Biochemist: The target is a bacterial thioredoxin-dependent peroxiredoxin: MVLAVGTPAPGFNTTDTQGNQVSLADFAGKTVVLYFYPKDDTPGCTKEACGFRDAYADYQSKDVVVLGVSMDDQASHQKFTEKYNLPFPLLVDSSGVITRAYDVDGGGYAKRVTYVIDGEGKIAKVYQNINTETHARDILADLGL

The starting minibinder is: SHHLKRQIKILQRMRKAVMKLLRRLRKLEKKKGSSKKLRKAIIQLERMAWYLYLRIFRLKRKAKKHKKHHHKHQ

Co-folded model of the target and the binder:
């Protein structure tokens, strides 16, 4: 159902909340947490995003990139980001191309799945049964960074 | 190129300054507690650090690509 650990992470090229062009290649040599979520400004998705926000200083200190992905458009991401003061980017996947490439399409929305992509562009970890309140901290603990 | 290297250097200095201020504000928040104004300043600096990170990385990739393209056709 989801991509297997050890496989190459699919490339992507899209815009973030602020309109910056973002591609997977931008993070060569870095650990990337690419977290997929169904929809901006819903209870579970908000808890998850705020968890990453609250842990963001630790992510930055460990040089781990955080990217959120949903099929919402840029305007929706902007509202969600400003409402909850999110410091990390959300990627626009309104066409669903990234969601389908990562095998997390739930029928017009992204399933709640997180991939950790290593500096060589390979999938190092996959999370499918996510506790939205602890997820951001759980990832850091699992990485031992 | 000299132009790309200069741009990278300027942006690196900017990001270093942003990160230094960010560390100071995070320490202040930890010591004195949060306020809406302090939290908003921290968030804005975190977003600026992200923007600068992307710009620096892309310019470095562009600089590497220019070096590779100096090879003559075989």
């Amino acid at each position: 159902m989801v991509l297997a650990v050890g496989t190459p992470a699919p490339g992507f090229n899209t815009t973030d909340t602020q309109g910056n062009q973002v591609s997977l290649a931008d993070f060569a040599g870095k650990t990337v947490v690419l977290y997929f979520y169904p929809k901006d400004d819903t209870p579970g998705c908000t808890k998850e995003a705020c968890g990453f926000r609250d842990a963001y200083a630790d992510y930055q200190s460990k040089d781990v990139v955080v990217l959120g992905v949903s099929m919402d458009d840029q305007a929706s991401h902007q509202k969600f980001t400003e409402k909850y003061n999110l410091p990390f980017p959300l990627l626009v996947d309104s066409s669903g191309v990234i969601t389908r490439a990562y095998d997390v399409d739930g029928g017009g929305y992204a399933k709640r799945v997180t991939y950790v992509i290593d500096g060589e562009g390979k999938i190092a970890k996959v999370y499918q049964n996510i506790n939205t309140e602890t997820h951001a901290r759980d990832i850091l603990a699992d990485l031992g960074l | 190129s000299h132009h790309l290297k200069r741009q990278i250097k300027i942006l690196q200095r900017m990001r270093k300054a942003v990160m230094k201020l960010l560390r100071r504000l995070r320490k202040l928040e930890k010591k004195k507690g949060s306020s809406k104004k302090l939290r908003k300043a921290i968030i804005q600096l975190e977003r600026m650090a992200w923007y600068l990170y992307l710009r620096i990385f892309r310019l470095k990739r562009k600089a590497k690509k220019h070096k590779k393209h100096h090879h003559k056709h075989q």

Structural biologist: None of these binders has been made or assayed, so every structure and binding effect is a prediction.

Biochemist: With that design as the template, what does Arg58→Tyr + Arg61→Gln do?

Structural biologist: The variant is predicted to bind far worse. Both arginines, on the binder's second helix, form salt bridges with the target's Asp26. Their neutral replacements cannot, and no reliable binding mode emerges.

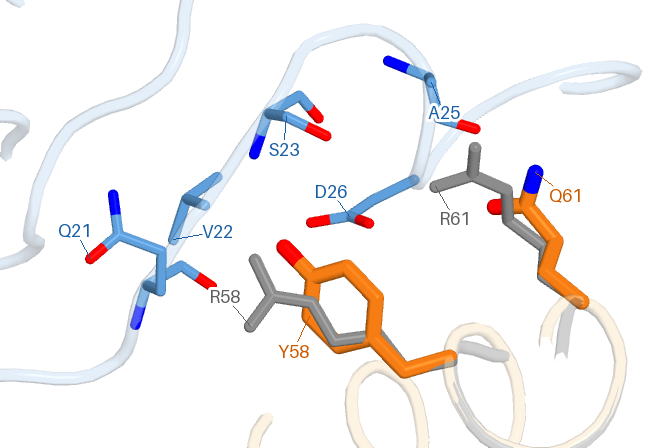
Arg58→Tyr + Arg61→Gln overlaid on the template's pose near target Gln21 and Asp26, with old side chains gray, new ones orange and target residues blue. Here and below, any dashes link polar atoms that lie close in one sampled model; the text follows the consensus of the predictions, so the two can differ.

Biochemist: And Arg26→Phe, on the first helix?

Structural biologist: Expect a much weaker binder. The arginine rests against target Ala57 and hydrogen-bonds to Gln60. Phenylalanine cannot make that bond, which may be why the docking becomes uncertain.

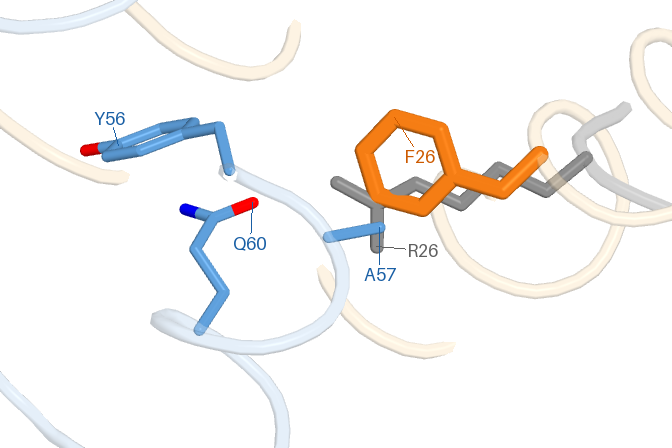
Arg26→Phe near target Ala57 and Gln60.

Biochemist: What about Leu22→Ile + Arg61→Leu?

Structural biologist: That is computed to be strongly unfavorable, with no dependable complex. Binder Leu22 only grazes target Gln60, so I suspect the loss of Arg61's charge beside target Asp26, though the edits aren't separated.

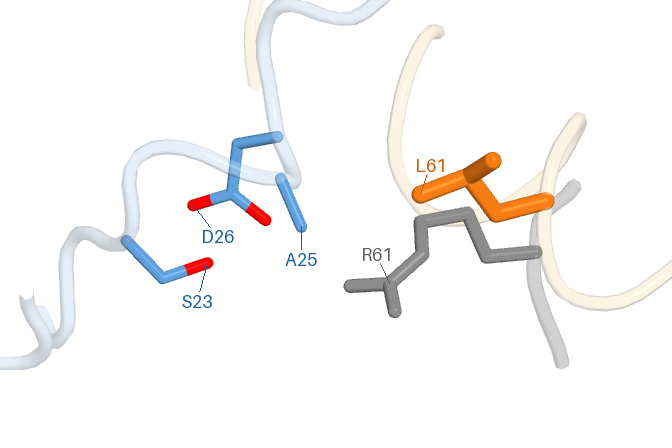
Arg61→Leu near target Ser23, Ala25 and Asp26.

Biochemist: Arg58→Tyr alone?

Structural biologist: It is predicted to bind much more weakly. Arg58 hydrogen-bonds to the backbone of target Gln21 as well as pairing with Asp26. A rigid, neutral ring probably cannot serve both, and this edit suffices to unsettle the complex.

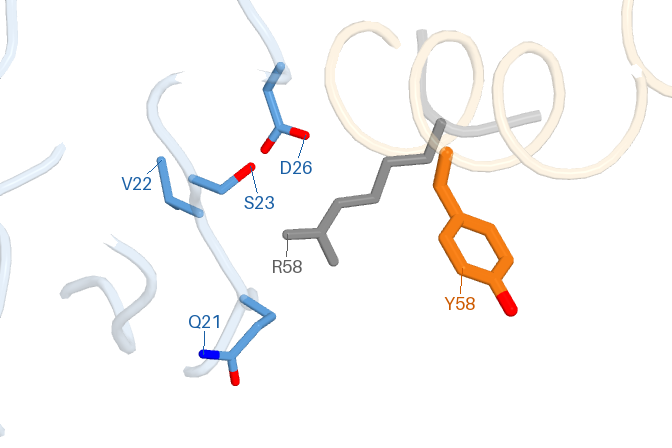
Arg58→Tyr near target Gln21 and Asp26.

Biochemist: How does Arg26→Tyr + Tyr53→Glu fare?

Structural biologist: Far worse, by prediction, with no clear docking. Position 26 again loses its arginine, while glutamate removes a ring that lies against target Phe27 and Lys30. Either could be responsible.

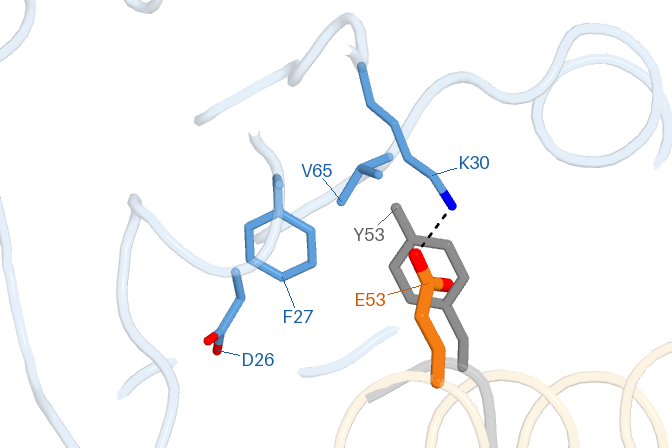
Tyr53→Glu near target Phe27 and Lys30.

Biochemist: Leu54→Arg + Arg58→His?

Structural biologist: This is expected to be a far weaker binder, and its placement is unresolved. Arginine puts charge where Leu54 meets the target's hydrophobic Val22 and Phe27. Histidine, short and mostly neutral, is also unlikely to preserve the salt bridge to Asp26.

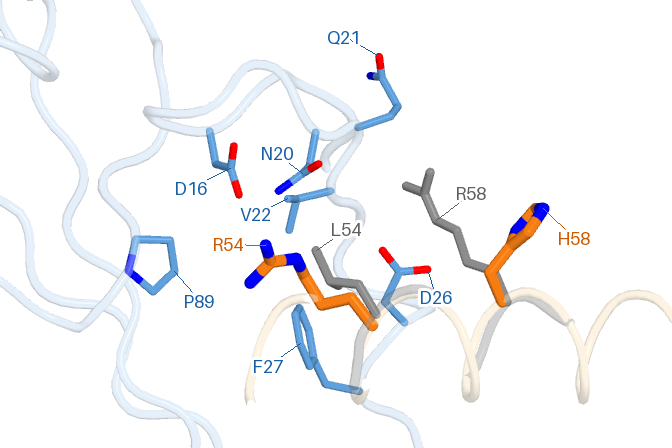
Leu54→Arg + Arg58→His superimposed on the template's pose near target Val22, Asp26 and Phe27.

Biochemist: What happens with Glu46→Arg + Arg47→Leu?

Structural biologist: Predicted binding is much worse, without a convincing complex. Glu46 sits against target Tyr56 and Pro87. Arg47 pairs with target Glu82 and hydrogen-bonds to the backbone of Thr81 and Leu86. Leucine cannot supply those polar links, though the charge reversal at 46 may also matter.

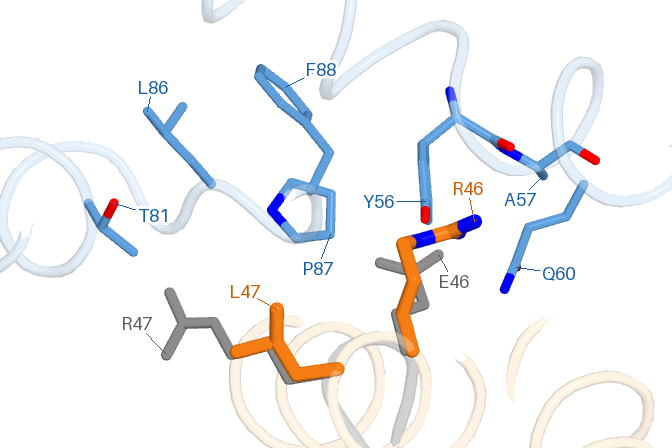
Glu46→Arg + Arg47→Leu on the template's pose near target Tyr56, Thr81 and Pro87.

Biochemist: And Glu46→Asp + Phe57→Ala?

Structural biologist: The pair is computed to be highly unfavorable. Aspartate may fall short of target Tyr56 and Pro87, and alanine removes a ring resting on Asp26 and Ala28. With no trustworthy pose, I can't divide the blame.

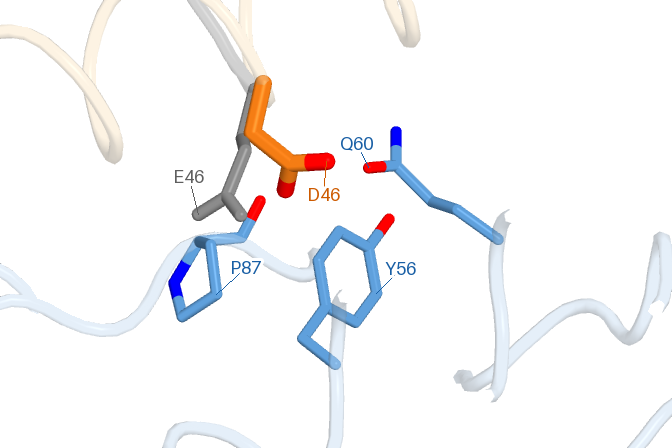
Glu46→Asp overlaid on the template's pose near target Tyr56 and Pro87.

Biochemist: Leu54→Lys by itself?

Structural biologist: It is predicted to bind far more weakly, and finds no definite position. Leucine's branched, nonpolar tip presumably suits target Val22 and Phe27 better than a charged amine that needs water.

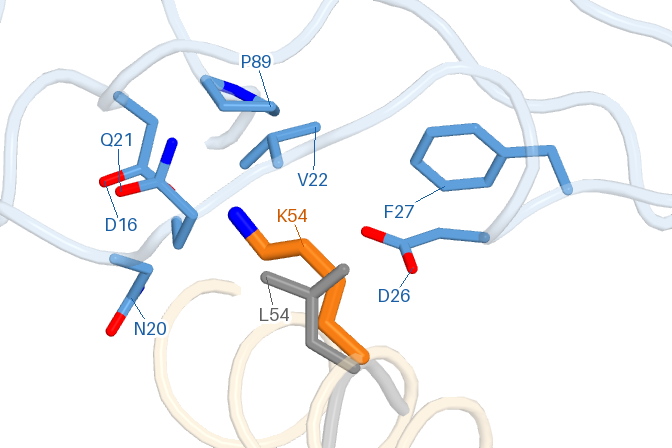
Leu54→Lys on the template's pose near target Val22 and Phe27.

Biochemist: What about Leu22→Ala + Leu54→Met?

Structural biologist: Again a much weaker binder is expected, with uncertain docking. Methionine stays nonpolar, so leucine's shape may matter against target Val22 and Phe27. However, shrinking Leu22 could also disturb the binder's own helical packing.

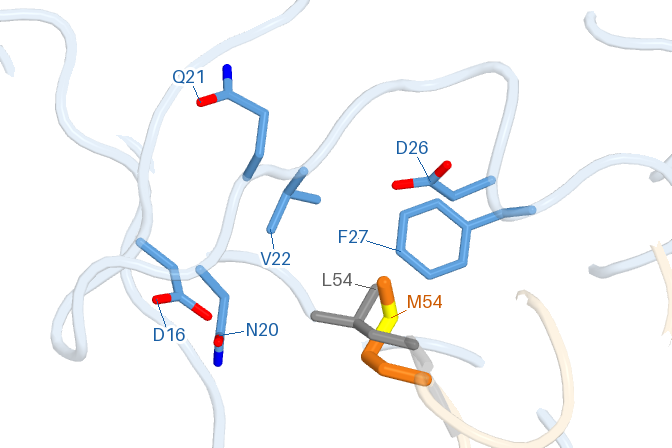
Leu54→Met near target Val22 and Phe27.

Biochemist: Trp50→Tyr?

Structural biologist: This variant is predicted to bind better and becomes the template. Tryptophan hydrogen-bonds to target Asp16 and touches Phe27, Val65, Leu67 and Pro89. Tyrosine keeps only Phe27 and Pro89, but binder Tyr51 takes over the bond to Asp16, and binder Met19 reaches target Gln60. The smaller ring may let its neighbors settle more comfortably.

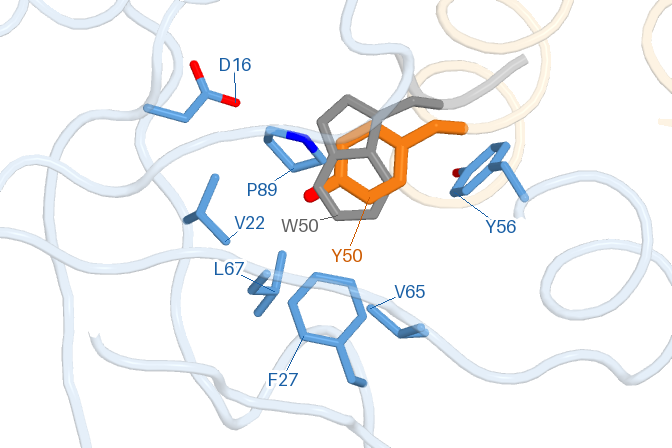
Trp50→Tyr near target Asp16, Phe27 and Pro89.

Biochemist: From there, Tyr50→Glu?

Structural biologist: That is computed to be very unfavorable, leaving no credible pose. It trades a ring for a carboxylate against target Phe27 and Pro89, a patch that seems to need a nonpolar face.

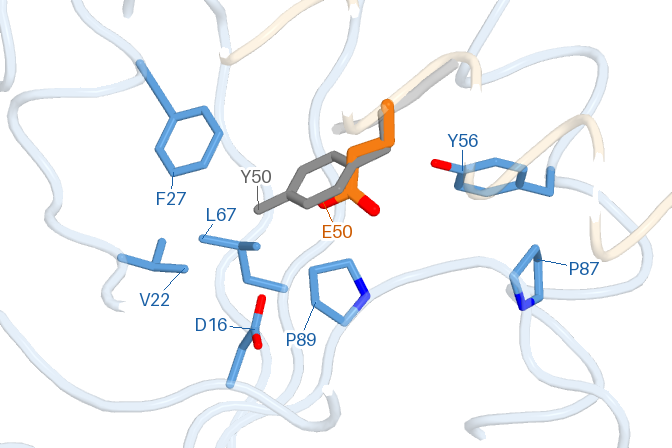
Tyr50→Glu superimposed on the template's pose near target Phe27 and Pro89.

Biochemist: How about Met19→Lys + Arg58→Lys?

Structural biologist: It is predicted to bind more tightly, so both edits enter the template. Lys58 keeps the bonds to target Asp26 and the Gln21 backbone, suggesting that a long, positive side chain is what counts. Lys19 has no persistent partner, while binder Glu46 now lies against target Gln60. These contacts don't clearly explain the gain.

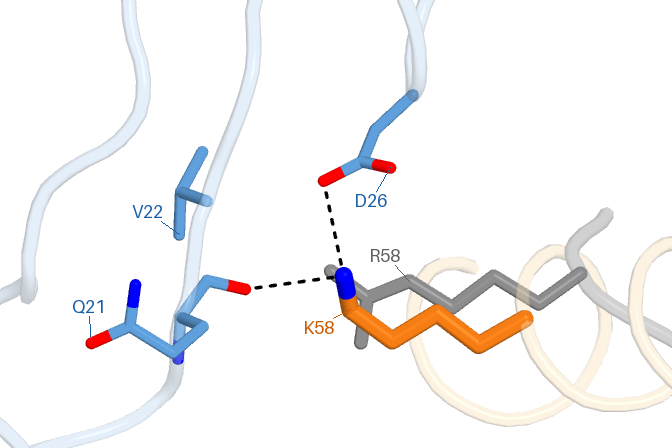
Arg58→Lys near target Gln21 and Asp26.

Biochemist: Arg26→Ile + Glu46→Ala?

Structural biologist: The model predicts far worse binding. Isoleucine still touches target Ala57 but loses the hydrogen bond to Gln60, and alanine no longer reaches Pro87. Binder Arg47 also loses its salt bridge to target Glu82, so the damage appears to spread.

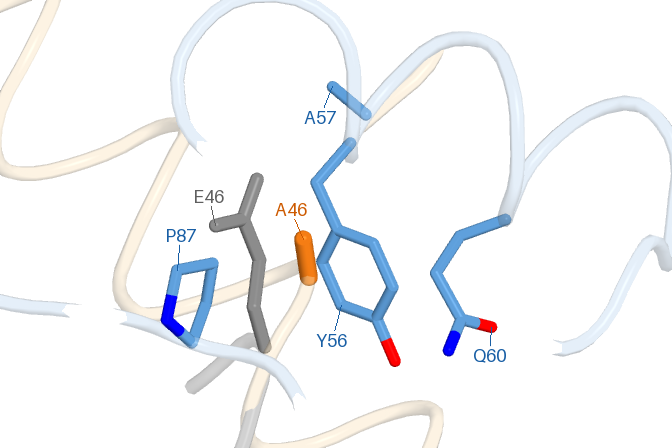
Glu46→Ala near target Tyr56, Gln60 and Pro87.

Biochemist: And Ile43→Leu + Lys58→Tyr?

Structural biologist: It is expected to be a much weaker binder, with no settled docking. Leucine reshapes a side chain touching target Arg53, Asn85 and Pro87. Tyrosine again removes a salt bridge to Asp26, and its earlier effect alone makes it the likelier cause.

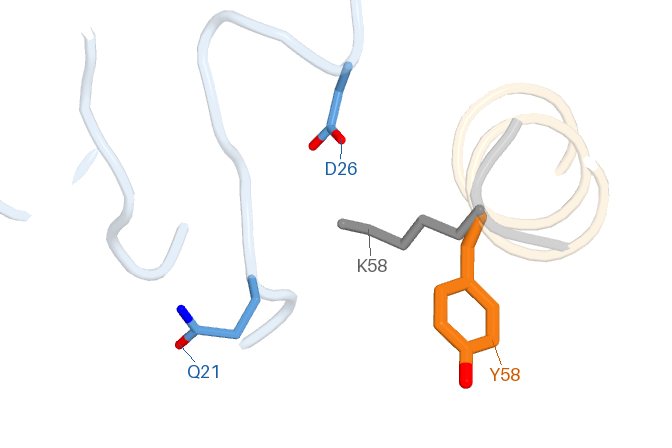
Lys58→Tyr overlaid on the template's pose near target Gln21 and Asp26.

Biochemist: What does Glu46→Gln + Arg47→Val do?

Structural biologist: Binding is predicted to be far weaker. Glutamine keeps target Tyr56 and Gln60 but loses Pro87. Valine touches Pro87 yet gives up the Glu82 salt bridge and the hydrogen bonds to the target's backbone, plausibly the greater cost.

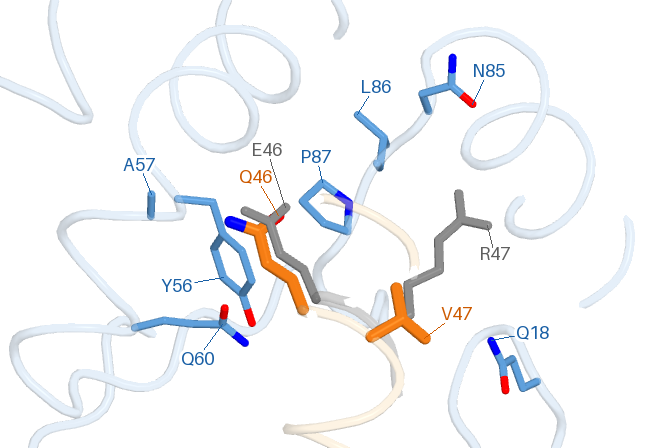
Glu46→Gln + Arg47→Val near target Tyr56, Gln60 and Pro87.

Biochemist: Ile43→Val + Phe57→Gly?

Structural biologist: This is computed to be favorable and becomes the template. Valine keeps target Asn85 and Pro87 while releasing Arg53, and glycine gives up nearly all the ring's contact with Ala25 and Asp26. Meanwhile, binder Arg15 and Lys19 gain salt bridges to target Asp63, and Tyr50 reaches Leu67. Less bulk may let the helices reseat, though neither edit can be credited alone. It also suggests that losing Phe57 was not the main problem in the Glu46→Asp variant.

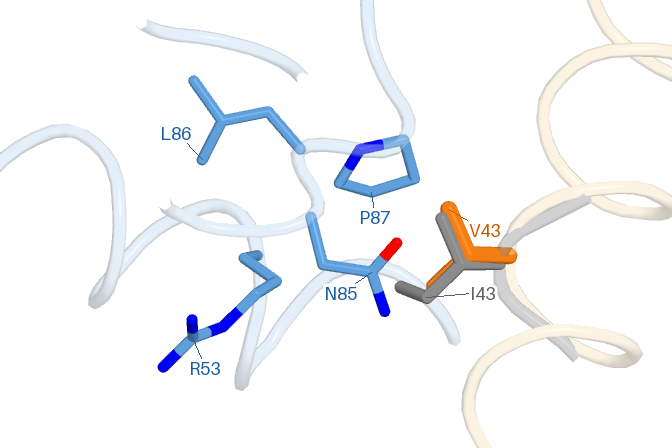
Ile43→Val near target Arg53, Asn85 and Pro87.

Biochemist: Which design is best overall?

Structural biologist: The one carrying Met19→Lys + Ile43→Val + Trp50→Tyr + Phe57→Gly + Arg58→Lys. It is predicted to bind far better than the start, with a confidently modelled interface: SHHLKRQIKILQRMRKAVKKLLRRLRKLEKKKGSSKKLRKAIVQLERMAYYLYLRIGKLKRKAKKHKKHHHKHQ

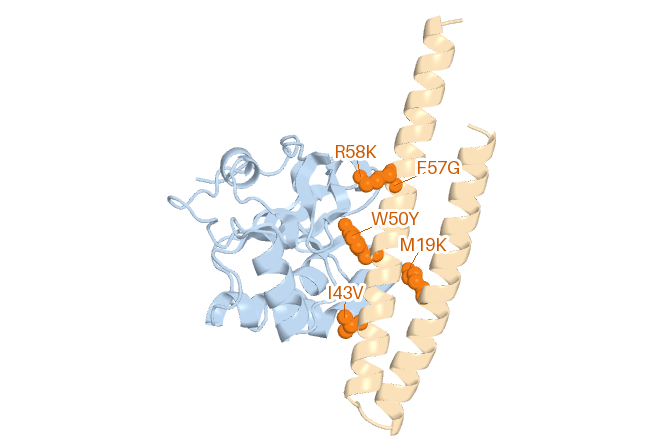
The final complex, with the target pale blue, the binder pale orange and side chains that differ from the start as orange spheres.

Biochemist: So what does this target want from a binder?

Structural biologist: The predictions favor a nonpolar center on the second helix: Tyr50 against target Phe27, Leu67 and Pro89, and Leu54 against Val22 and Phe27. Beside them, binder Tyr51 hydrogen-bonds to target Asp16, and Tyr53 lies on Lys30 and Val65.

Around that center, they favor long, positive side chains facing the target's acids: Lys58 and Arg61 at Asp26, Arg47 at Glu82, and Arg15 and Lys19 at Asp63. Binder Arg26 and Glu46 are worth keeping beside target Gln60, and small residues at 43 and 57 work as a pair.

They disfavor charge at binder positions 50 and 54, aromatic rings at 26 and 58, and neutral replacements at 47 and 61, although the evidence for those last two comes only from paired edits.